Engineer: The target is a DUF3263 domain-containing protein from Curtobacterium, possibly just one domain of it: MTDDERAILRFEEQHPRSDRAKEAAVREVFGVSWVRYRQVLLRLVRRQGVLEEFPIVAHRVIRTTAAGVRGRASRSFAA

The starting binder is a nanobody: QVQLQESGGGLVQPGGSLRLSCAASGFIFILHNMSWVRQAPGEGREWVSDINAFDGSTFYADSVKGRFTIARDNVKNTLYLLMDSLKSDDTAVYYCARAKGGEPSPDLDDLDHWGQGTQVTVSS

Predicted complex (target, then binder):
Amino acid sequence: MTDDERAILRFEEQHPRSDRAKEAAVREVFGVSWVRYRQVLLRLVRRQGVLEEFPIVAHRVIRTTAAGVRGRASRSFAA
Amino acid sequence: QVQLQESGGGLVQPGGSLRLSCAASGFIFILHNMSWVRQAPGEGREWVSDINAFDGSTFYADSVKGRFTIARDNVKNTLYLLMDSLKSDDTAVYYCARAKGGEPSPDLDDLDHWGQGTQVTVSS
Repeated sequence: MTDDERAILRFEEQHPRSDRAKEAAVREVFGVSWVRYRQVLLRLVRRQGVLEEFPIVAHRVIRTTAAGVRGRASRSFAA
Repeated sequence: QVQLQESGGGLVQPGGSLRLSCAASGFIFILHNMSWVRQAPGEGREWVSDINAFDGSTFYADSVKGRFTIARDNVKNTLYLLMDSLKSDDTAVYYCARAKGGEPSPDLDDLDHWGQGTQVTVSS
């Protein structure tokens, strides 16, 4: 696991609630949109090494993403 | 704090090859789309190539398609441009640039940090 990957996961440990304050912090700290941050985060938490080193973060992110996907309907990701 | 440092430029003969590198620091490299942009003497900046942070897809200006290859190394936090079949028209300062967040875009207004540039000169 790279230093960049750990930096993201440690940020997740410090900001467990996905609210507007966290979205603003992502833009301020990392210089990216919330959508971009979430795309990268979702890739990270599916890796075996991340599940082993950051199990609480990975489990939380996977759980909250599954809830959001159910609410958005499966067809939104055709492309 | 964001730093982009290009290297690998130089003088090369027509038909030759060069590999440009861009060392990135001061930000989380894997979060950002990255671009190469060039500026020939007396001309404006021309977008050359993009690489998407999310899916690794690559995009090229028509003037370089088939000759240039963009790549990134997310372990070394380095962006590359492999230039083959160089022509005199490729003579320019080449800049590494970081894209703002959001969806991929080749728009130069989407670039928020730039390196100092590296000179590529193609002449016989």

How does it sit on the target?

Analyst: It has no reliable placement. Every structure and binding outcome we discuss is a computed prediction, not a measurement. Numbering runs sequentially along each chain, without an antibody scheme.

Engineer: Does Leu31Ser, in the binder's CDR1 loop, impair predicted binding?

Analyst: Yes, it does, so the start remains the reference, our best design so far. Serine replaces a hydrophobic side chain with a small polar one, but neither design is placed well enough to assign contacts.

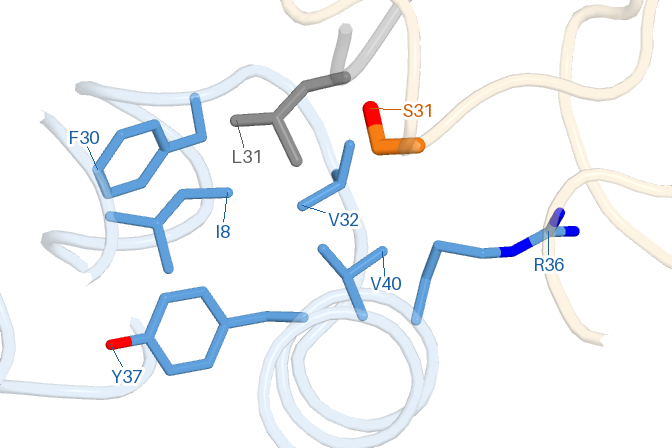
Leu31Ser near target Ile8, Phe30 and Val40, with the old side chain gray, the new one orange and target residues blue. Throughout, dashed lines are the polar contacts of just the one model drawn; the text goes by what most predictions agree on, which may be fewer bonds.

Engineer: Is Ile28Leu+Gly102Arg predicted to be a stronger binder than the reference, or a weaker one?

Analyst: A weaker one. It shifts a side-chain branch in CDR1 and adds a positive charge in CDR3. With the pose uncertain, neither edit can be singled out.

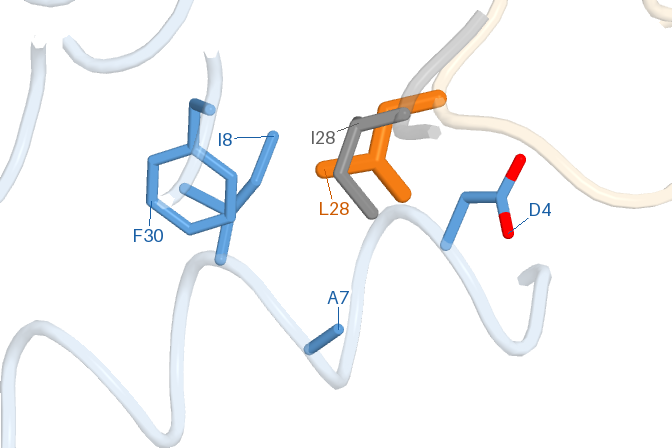
Ile28Leu with target Asp4, Ala7, Ile8 and Phe30.

Engineer: How does Ile30Arg+Leu31Phe+Gly101Trp+Gly102Tyr compare in predicted affinity?

Analyst: It falls short of the reference. CDR1 gains charge and bulk, while two flexible CDR3 glycines become aromatic. No dependable interface emerges to explain the loss.

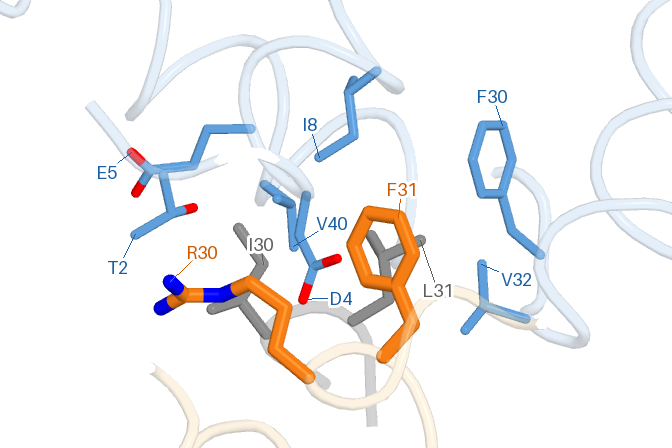
Leu31Phe and Ile30Arg with target Asp4, Ile8, Phe30 and Val40.

Engineer: Is Ile28Leu+Asp55Pro expected to impair binding?

Analyst: Yes, predicted binding is impaired. Proline removes a charge and restricts the CDR2 backbone. Ile28Leu recurs in a weaker variant, but it is again paired with another edit, and the pose is unresolved.

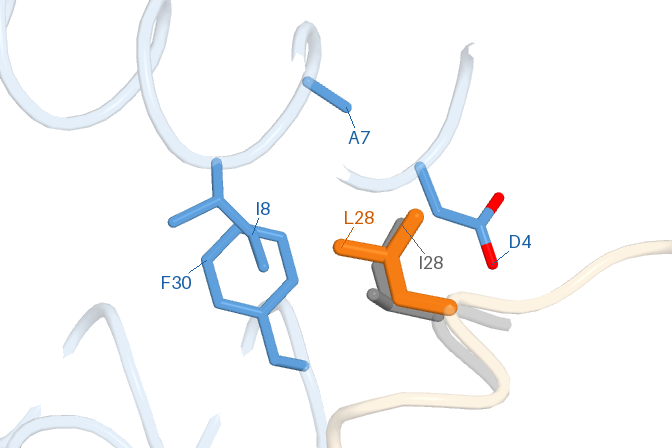
Ile28Leu beside target Asp4, Ile8 and Phe30.

Engineer: Which better describes Asn52Trp, stronger or weaker?

Analyst: Weaker, by prediction. A small polar CDR2 residue becomes a large aromatic one, though without a settled pose the cause stays open.

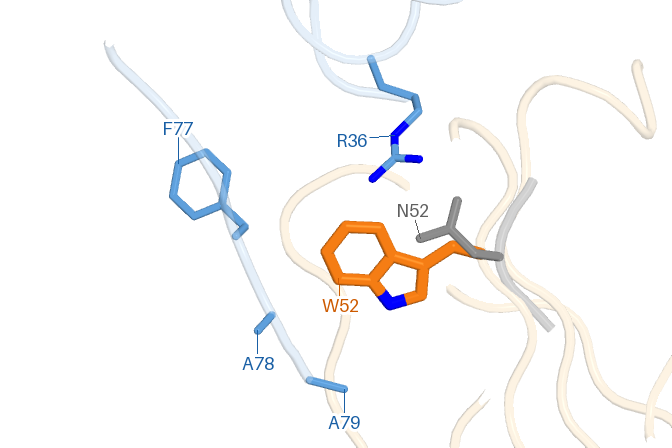
Asn52Trp with target Arg36, Phe77, Ala78 and Ala79.

Engineer: Where does Ile28Met stand against the reference?

Analyst: Its modelled affinity is lower. This CDR1 position may prefer branched isoleucine to flexible methionine, but there are no trustworthy contacts to check that against.

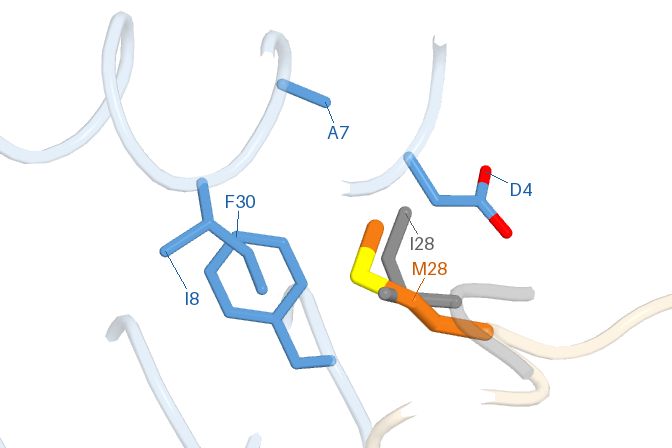
Ile28Met with target Asp4, Ala7, Ile8 and Phe30.

Engineer: Does Phe54Gln impair binding?

Analyst: No; predicted binding is about the same, and the edit is not kept. Exchanging this CDR2 ring for a long polar side chain leaves the placement uncertain.

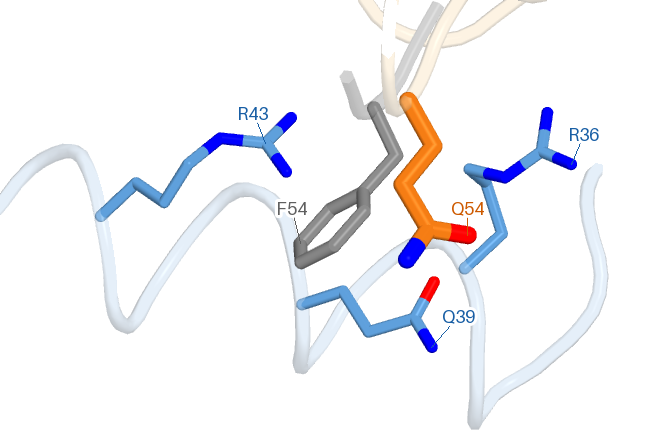
Phe54Gln with target Arg36, Gln39 and Arg43.

Engineer: Is Leu31Met+Ala53Tyr a stronger binder or a weaker one?

Analyst: Neither; it is predicted to bind about equally, although it does adopt a defined pose. Binder Met31 rests against target Ile8, Phe30, Val32, Tyr37 and Val40, with a backbone hydrogen bond to Arg36. In CDR2, Tyr53 lies against target Arg36 and Val40 and hydrogen-bonds to Gln39. These plausible contacts bring no clear gain, so the start remains the reference.

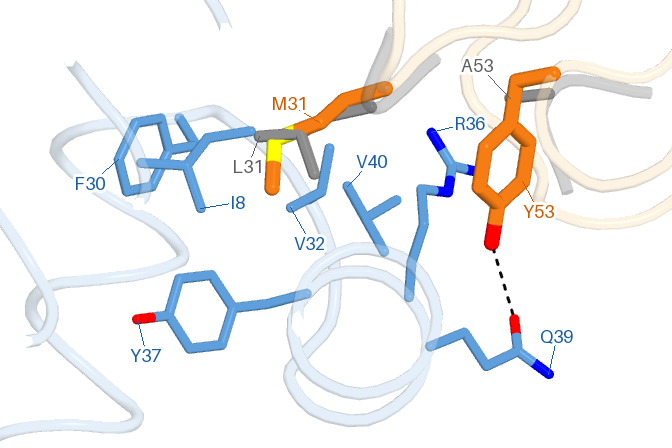
Leu31Met and Ala53Tyr with target Ile8, Phe30, Arg36, Gln39 and Val40.

Engineer: I would like to know how Phe29Leu compares.

Analyst: It falls short in predicted affinity. The CDR1 side chain stays hydrophobic but loses its ring. Neither design has a firm pose that could show why this matters.

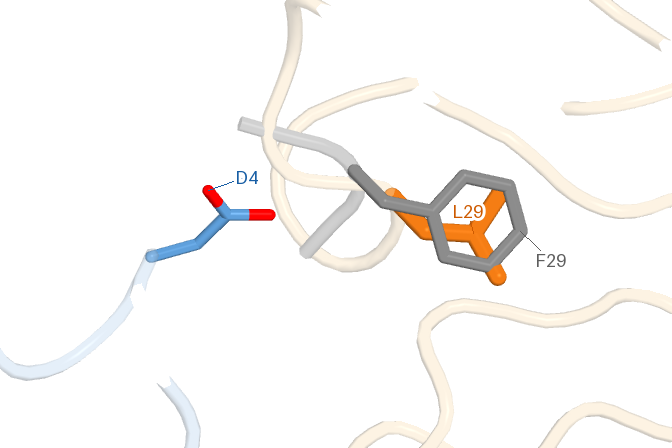
Phe29Leu beside target Asp4.

Engineer: Does Phe54Val impair binding?

Analyst: No, it greatly improves predicted binding and becomes the reference. Where the phenylalanine version has no settled placement, binder Val54 nestles against target Arg36, Gln39 and Arg43, with a backbone hydrogen bond to Arg43. These long side chains have polar tips but hydrocarbon stems, which a small nonpolar group can pack against. Since glutamine brings no gain here, the likely preference is for something both compact and hydrophobic.

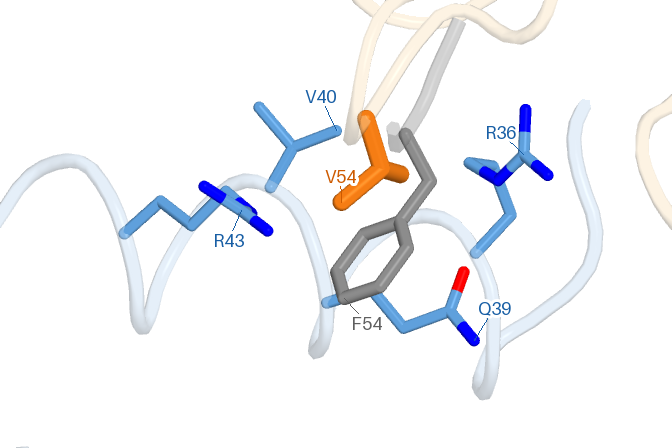
Phe54Val with target Arg36, Gln39, Val40 and Arg43.

Engineer: Is His32Phe stronger or weaker than this reference?

Analyst: Stronger, by prediction, and it is carried forward. In CDR1, His32 hydrogen-bonds to the backbone of target Phe30 and touches Val32. Binder Phe32 gives up that bond and lies against Gly31 and Val32 in a target loop. Nonpolar coverage seems to be worth more here than the hydrogen bond.

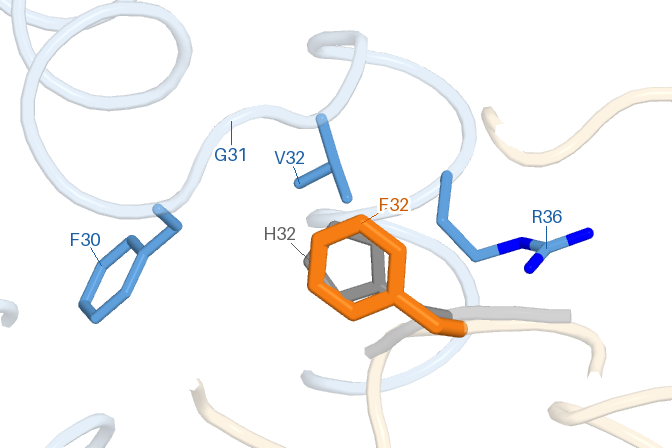
His32Phe with target Phe30, Gly31, Val32 and Arg36.

Engineer: How does Phe29Tyr+Ile30Arg+Asn33Asp+Gly102Asp compare?

Analyst: It outperforms the reference in predicted affinity and replaces it. In CDR1, Asn33's hydrogen bond to target Arg36 becomes a salt bridge from Asp33. In CDR3, Gly102 only grazes that arginine, whereas Asp102 makes a backbone hydrogen bond to it and hydrogen-bonds to target Ser33.

Binder position 29 keeps its backbone hydrogen bond to target Asp4. Binder Arg30 adds its own and still contacts target Asp4 and Val40, but loses isoleucine's packing with Glu5 and Ile8. Elsewhere, binder Val75 gains contact with target Thr2, while binder Val54 stops packing against target Arg43. The polar links around Arg36 plausibly drive the gain, though no edit is isolated.

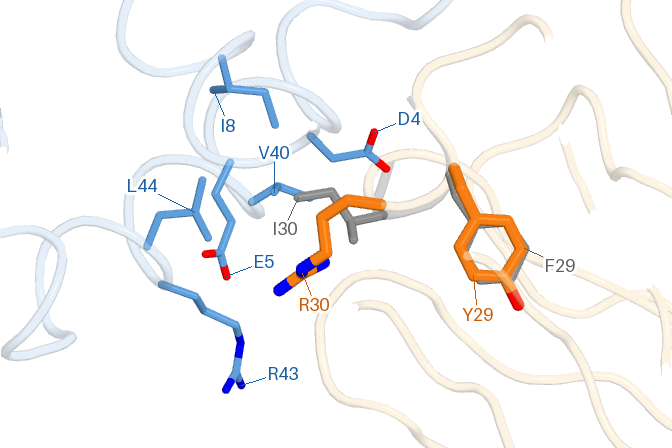
Ile30Arg and Phe29Tyr with target Asp4, Glu5, Ile8, Val40 and Arg43.

Engineer: Does Pro104Val impair binding?

Analyst: No; modelled binding is essentially unchanged, and the reference stays. Neither residue makes lasting contact with the target from this CDR3 position.

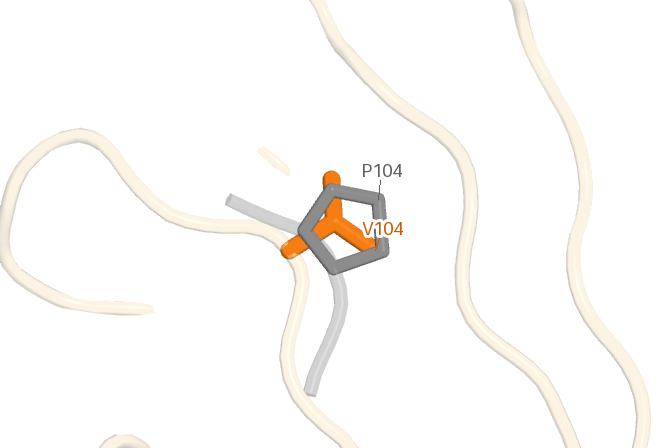
Pro104Val, with no target residue close enough to draw.

Engineer: Which describes Arg30Ile+Ala99Gln, stronger or weaker?

Analyst: A stronger predicted binder, so both edits are kept. Binder Ile30 gives up arginine's backbone hydrogen bond to target Asp4 but regains Glu5 and Ile8 alongside Asp4 and Val40. Binder Val54 again packs against target Arg43, and binder Val75 leaves target Thr2. Position 99 in CDR3 has no stable target contact either way. Restored hydrophobic packing is therefore the likelier explanation, although Gln99 could act indirectly.

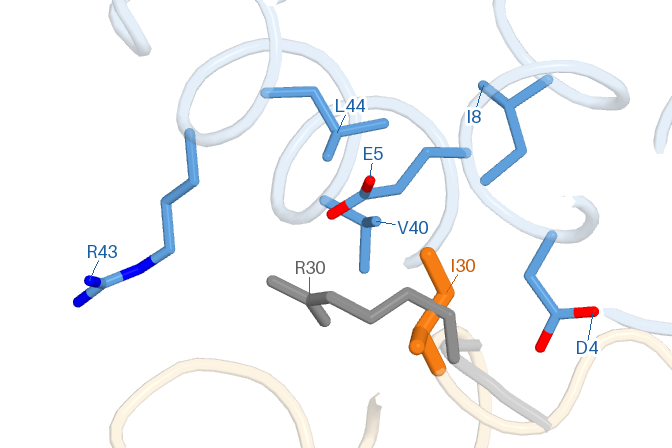
Arg30Ile with target Asp4, Glu5, Ile8, Val40 and Arg43.

Engineer: How does Phe27Met+Asp33Tyr compare in affinity?

Analyst: It is predicted to fall far short. CDR1 position 27 only brushes target Asp4, before and after. Binder Tyr33 still lies against target Arg36 but cannot form aspartate's salt bridge, making the lost charge pair the main suspect.

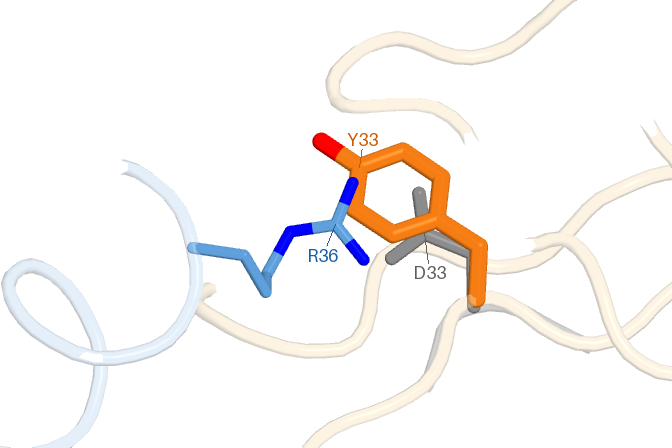
Asp33Tyr beside target Arg36.

Engineer: Does Ile30Arg+Asp33Gly impair binding?

Analyst: Yes, severely, in the prediction. Binder Gly33 loses the salt bridge and hardly reaches target Arg36. Binder Arg30 recovers its backbone bond to target Asp4, but loses Glu5 and Ile8 and brings a like charge near Arg43. Binder Val54 also stops packing against target Arg36, and framework Asn77 loses its hydrogen bond to target Asp4. Since Arg30 appears in an earlier improved variant, losing Asp33 probably accounts for much of the drop.

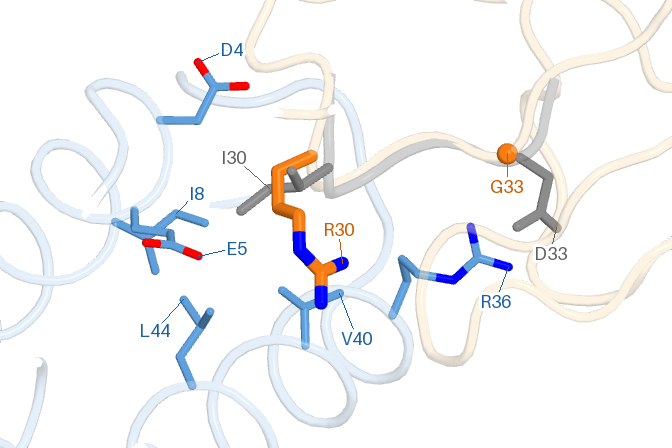
Ile30Arg and Asp33Gly with target Asp4, Ile8, Arg36 and Val40.

Engineer: Is Ile28Thr+Ile30Ala stronger or weaker than the reference?

Analyst: Weaker, as modelled. Binder Thr28 keeps isoleucine's contacts with target Asp4, Ile8 and Phe30, though it is more polar. Binder Ala30 stays against target Asp4 and gains a backbone hydrogen bond there, but no longer reaches Glu5, Ile8 or Val40. Binder Asn77 also loses its bond to Asp4. Either edit could hurt by offering the target less hydrophobic surface.

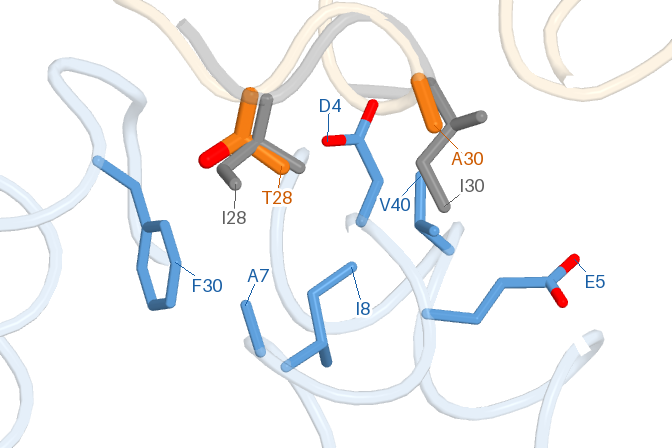
Ile28Thr and Ile30Ala with target Asp4, Glu5, Ile8, Phe30 and Val40.

Engineer: I would like to know how Leu31Ile+Val54Trp+Asp55Glu+Gly101Ala compares.

Analyst: Its predicted affinity is far lower, and the pose becomes unreliable. In the reference, binder Leu31 sits against target Ile8, Phe30, Val32 and Val40, and binder Val54 against target Arg36, Gln39 and Arg43. Binder Asp55 and Gly101 make little or no contact. Tryptophan may be too bulky at 54, as phenylalanine seems to be, but the four edits cannot be separated.

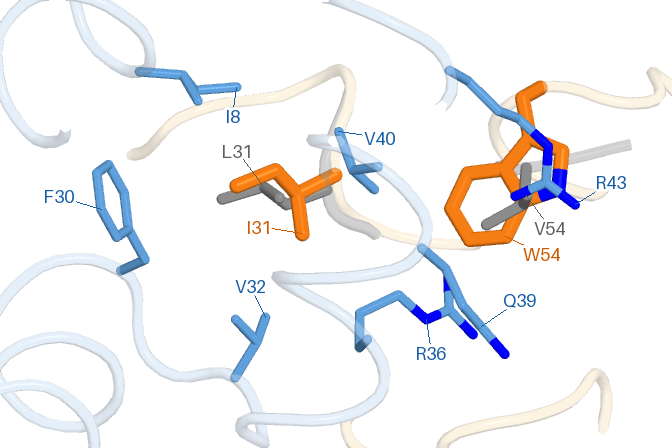
Leu31Ile and Val54Trp with target Ile8, Phe30, Arg36, Gln39 and Arg43.

Engineer: Does Leu111Ala impair binding?

Analyst: Yes, computed binding weakens. Neither residue holds a contact with the target, yet binder Asp102 loses its backbone hydrogen bond to target Arg36. Leu111 may support the shape of CDR3, the loop it shares with Asp102.

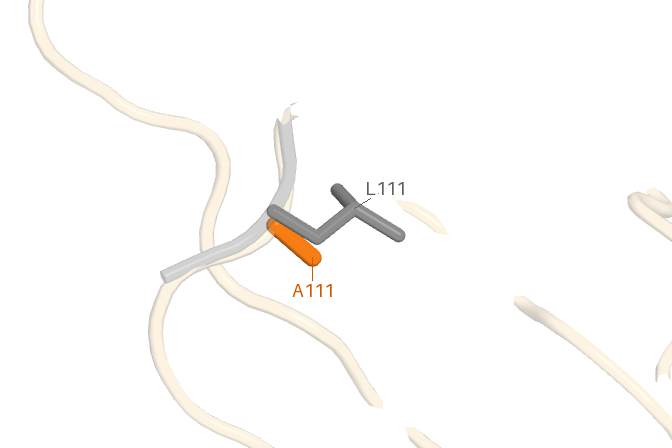
Leu111Ala, with no target residue near enough to show.

Engineer: Which design is best overall?

Analyst: The current reference, which is the start with Phe29Tyr+His32Phe+Asn33Asp+Phe54Val+Ala99Gln+Gly102Asp. It has a confidently modelled interface and far better predicted binding than the start.

Its sequence is: QVQLQESGGGLVQPGGSLRLSCAASGFIYILFDMSWVRQAPGEGREWVSDINAVDGSTFYADSVKGRFTIARDNVKNTLYLLMDSLKSDDTAVYYCARQKGDEPSPDLDDLDHWGQGTQVTVSS

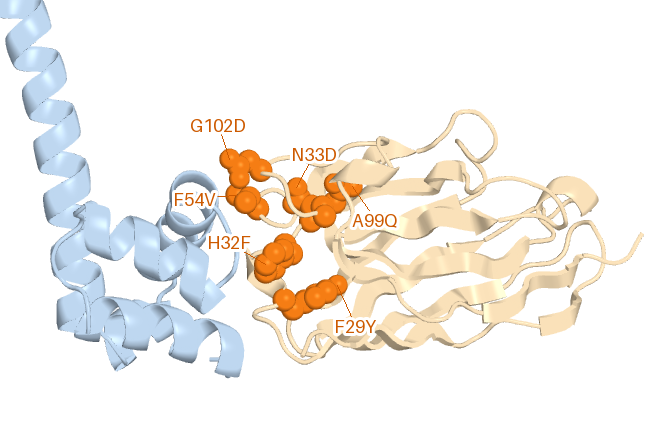
The final complex, with the target pale blue, the binder pale orange and side chains that differ from the start as orange spheres.

Engineer: What does this target want from a binder?

Analyst: The predictions favor a hydrophobic CDR1, with Ile28, Ile30 and Leu31 covering the target patch of Ile8, Phe30, Val32 and Val40, and binder Phe32 lying against target Gly31 and Val32. They also favor a compact nonpolar residue at binder position 54, against the target helix bearing Arg36, Gln39 and Arg43. Valine there gives the largest gain from a single edit.

Around that packing, they favor matched polar partners. Binder Asp33 pairs with target Arg36, binder Asp102 bonds to target Ser33 and Arg36, and binder Tyr29 and Asn77 bond to target Asp4, the former through a backbone hydrogen bond. The evidence for both aspartates comes from combined edits.

The predictions argue against large aromatics at binder position 54, removing the acid at 33, making 28, 30 or 31 small or polar, and trimming Leu111, which appears to matter without touching the target.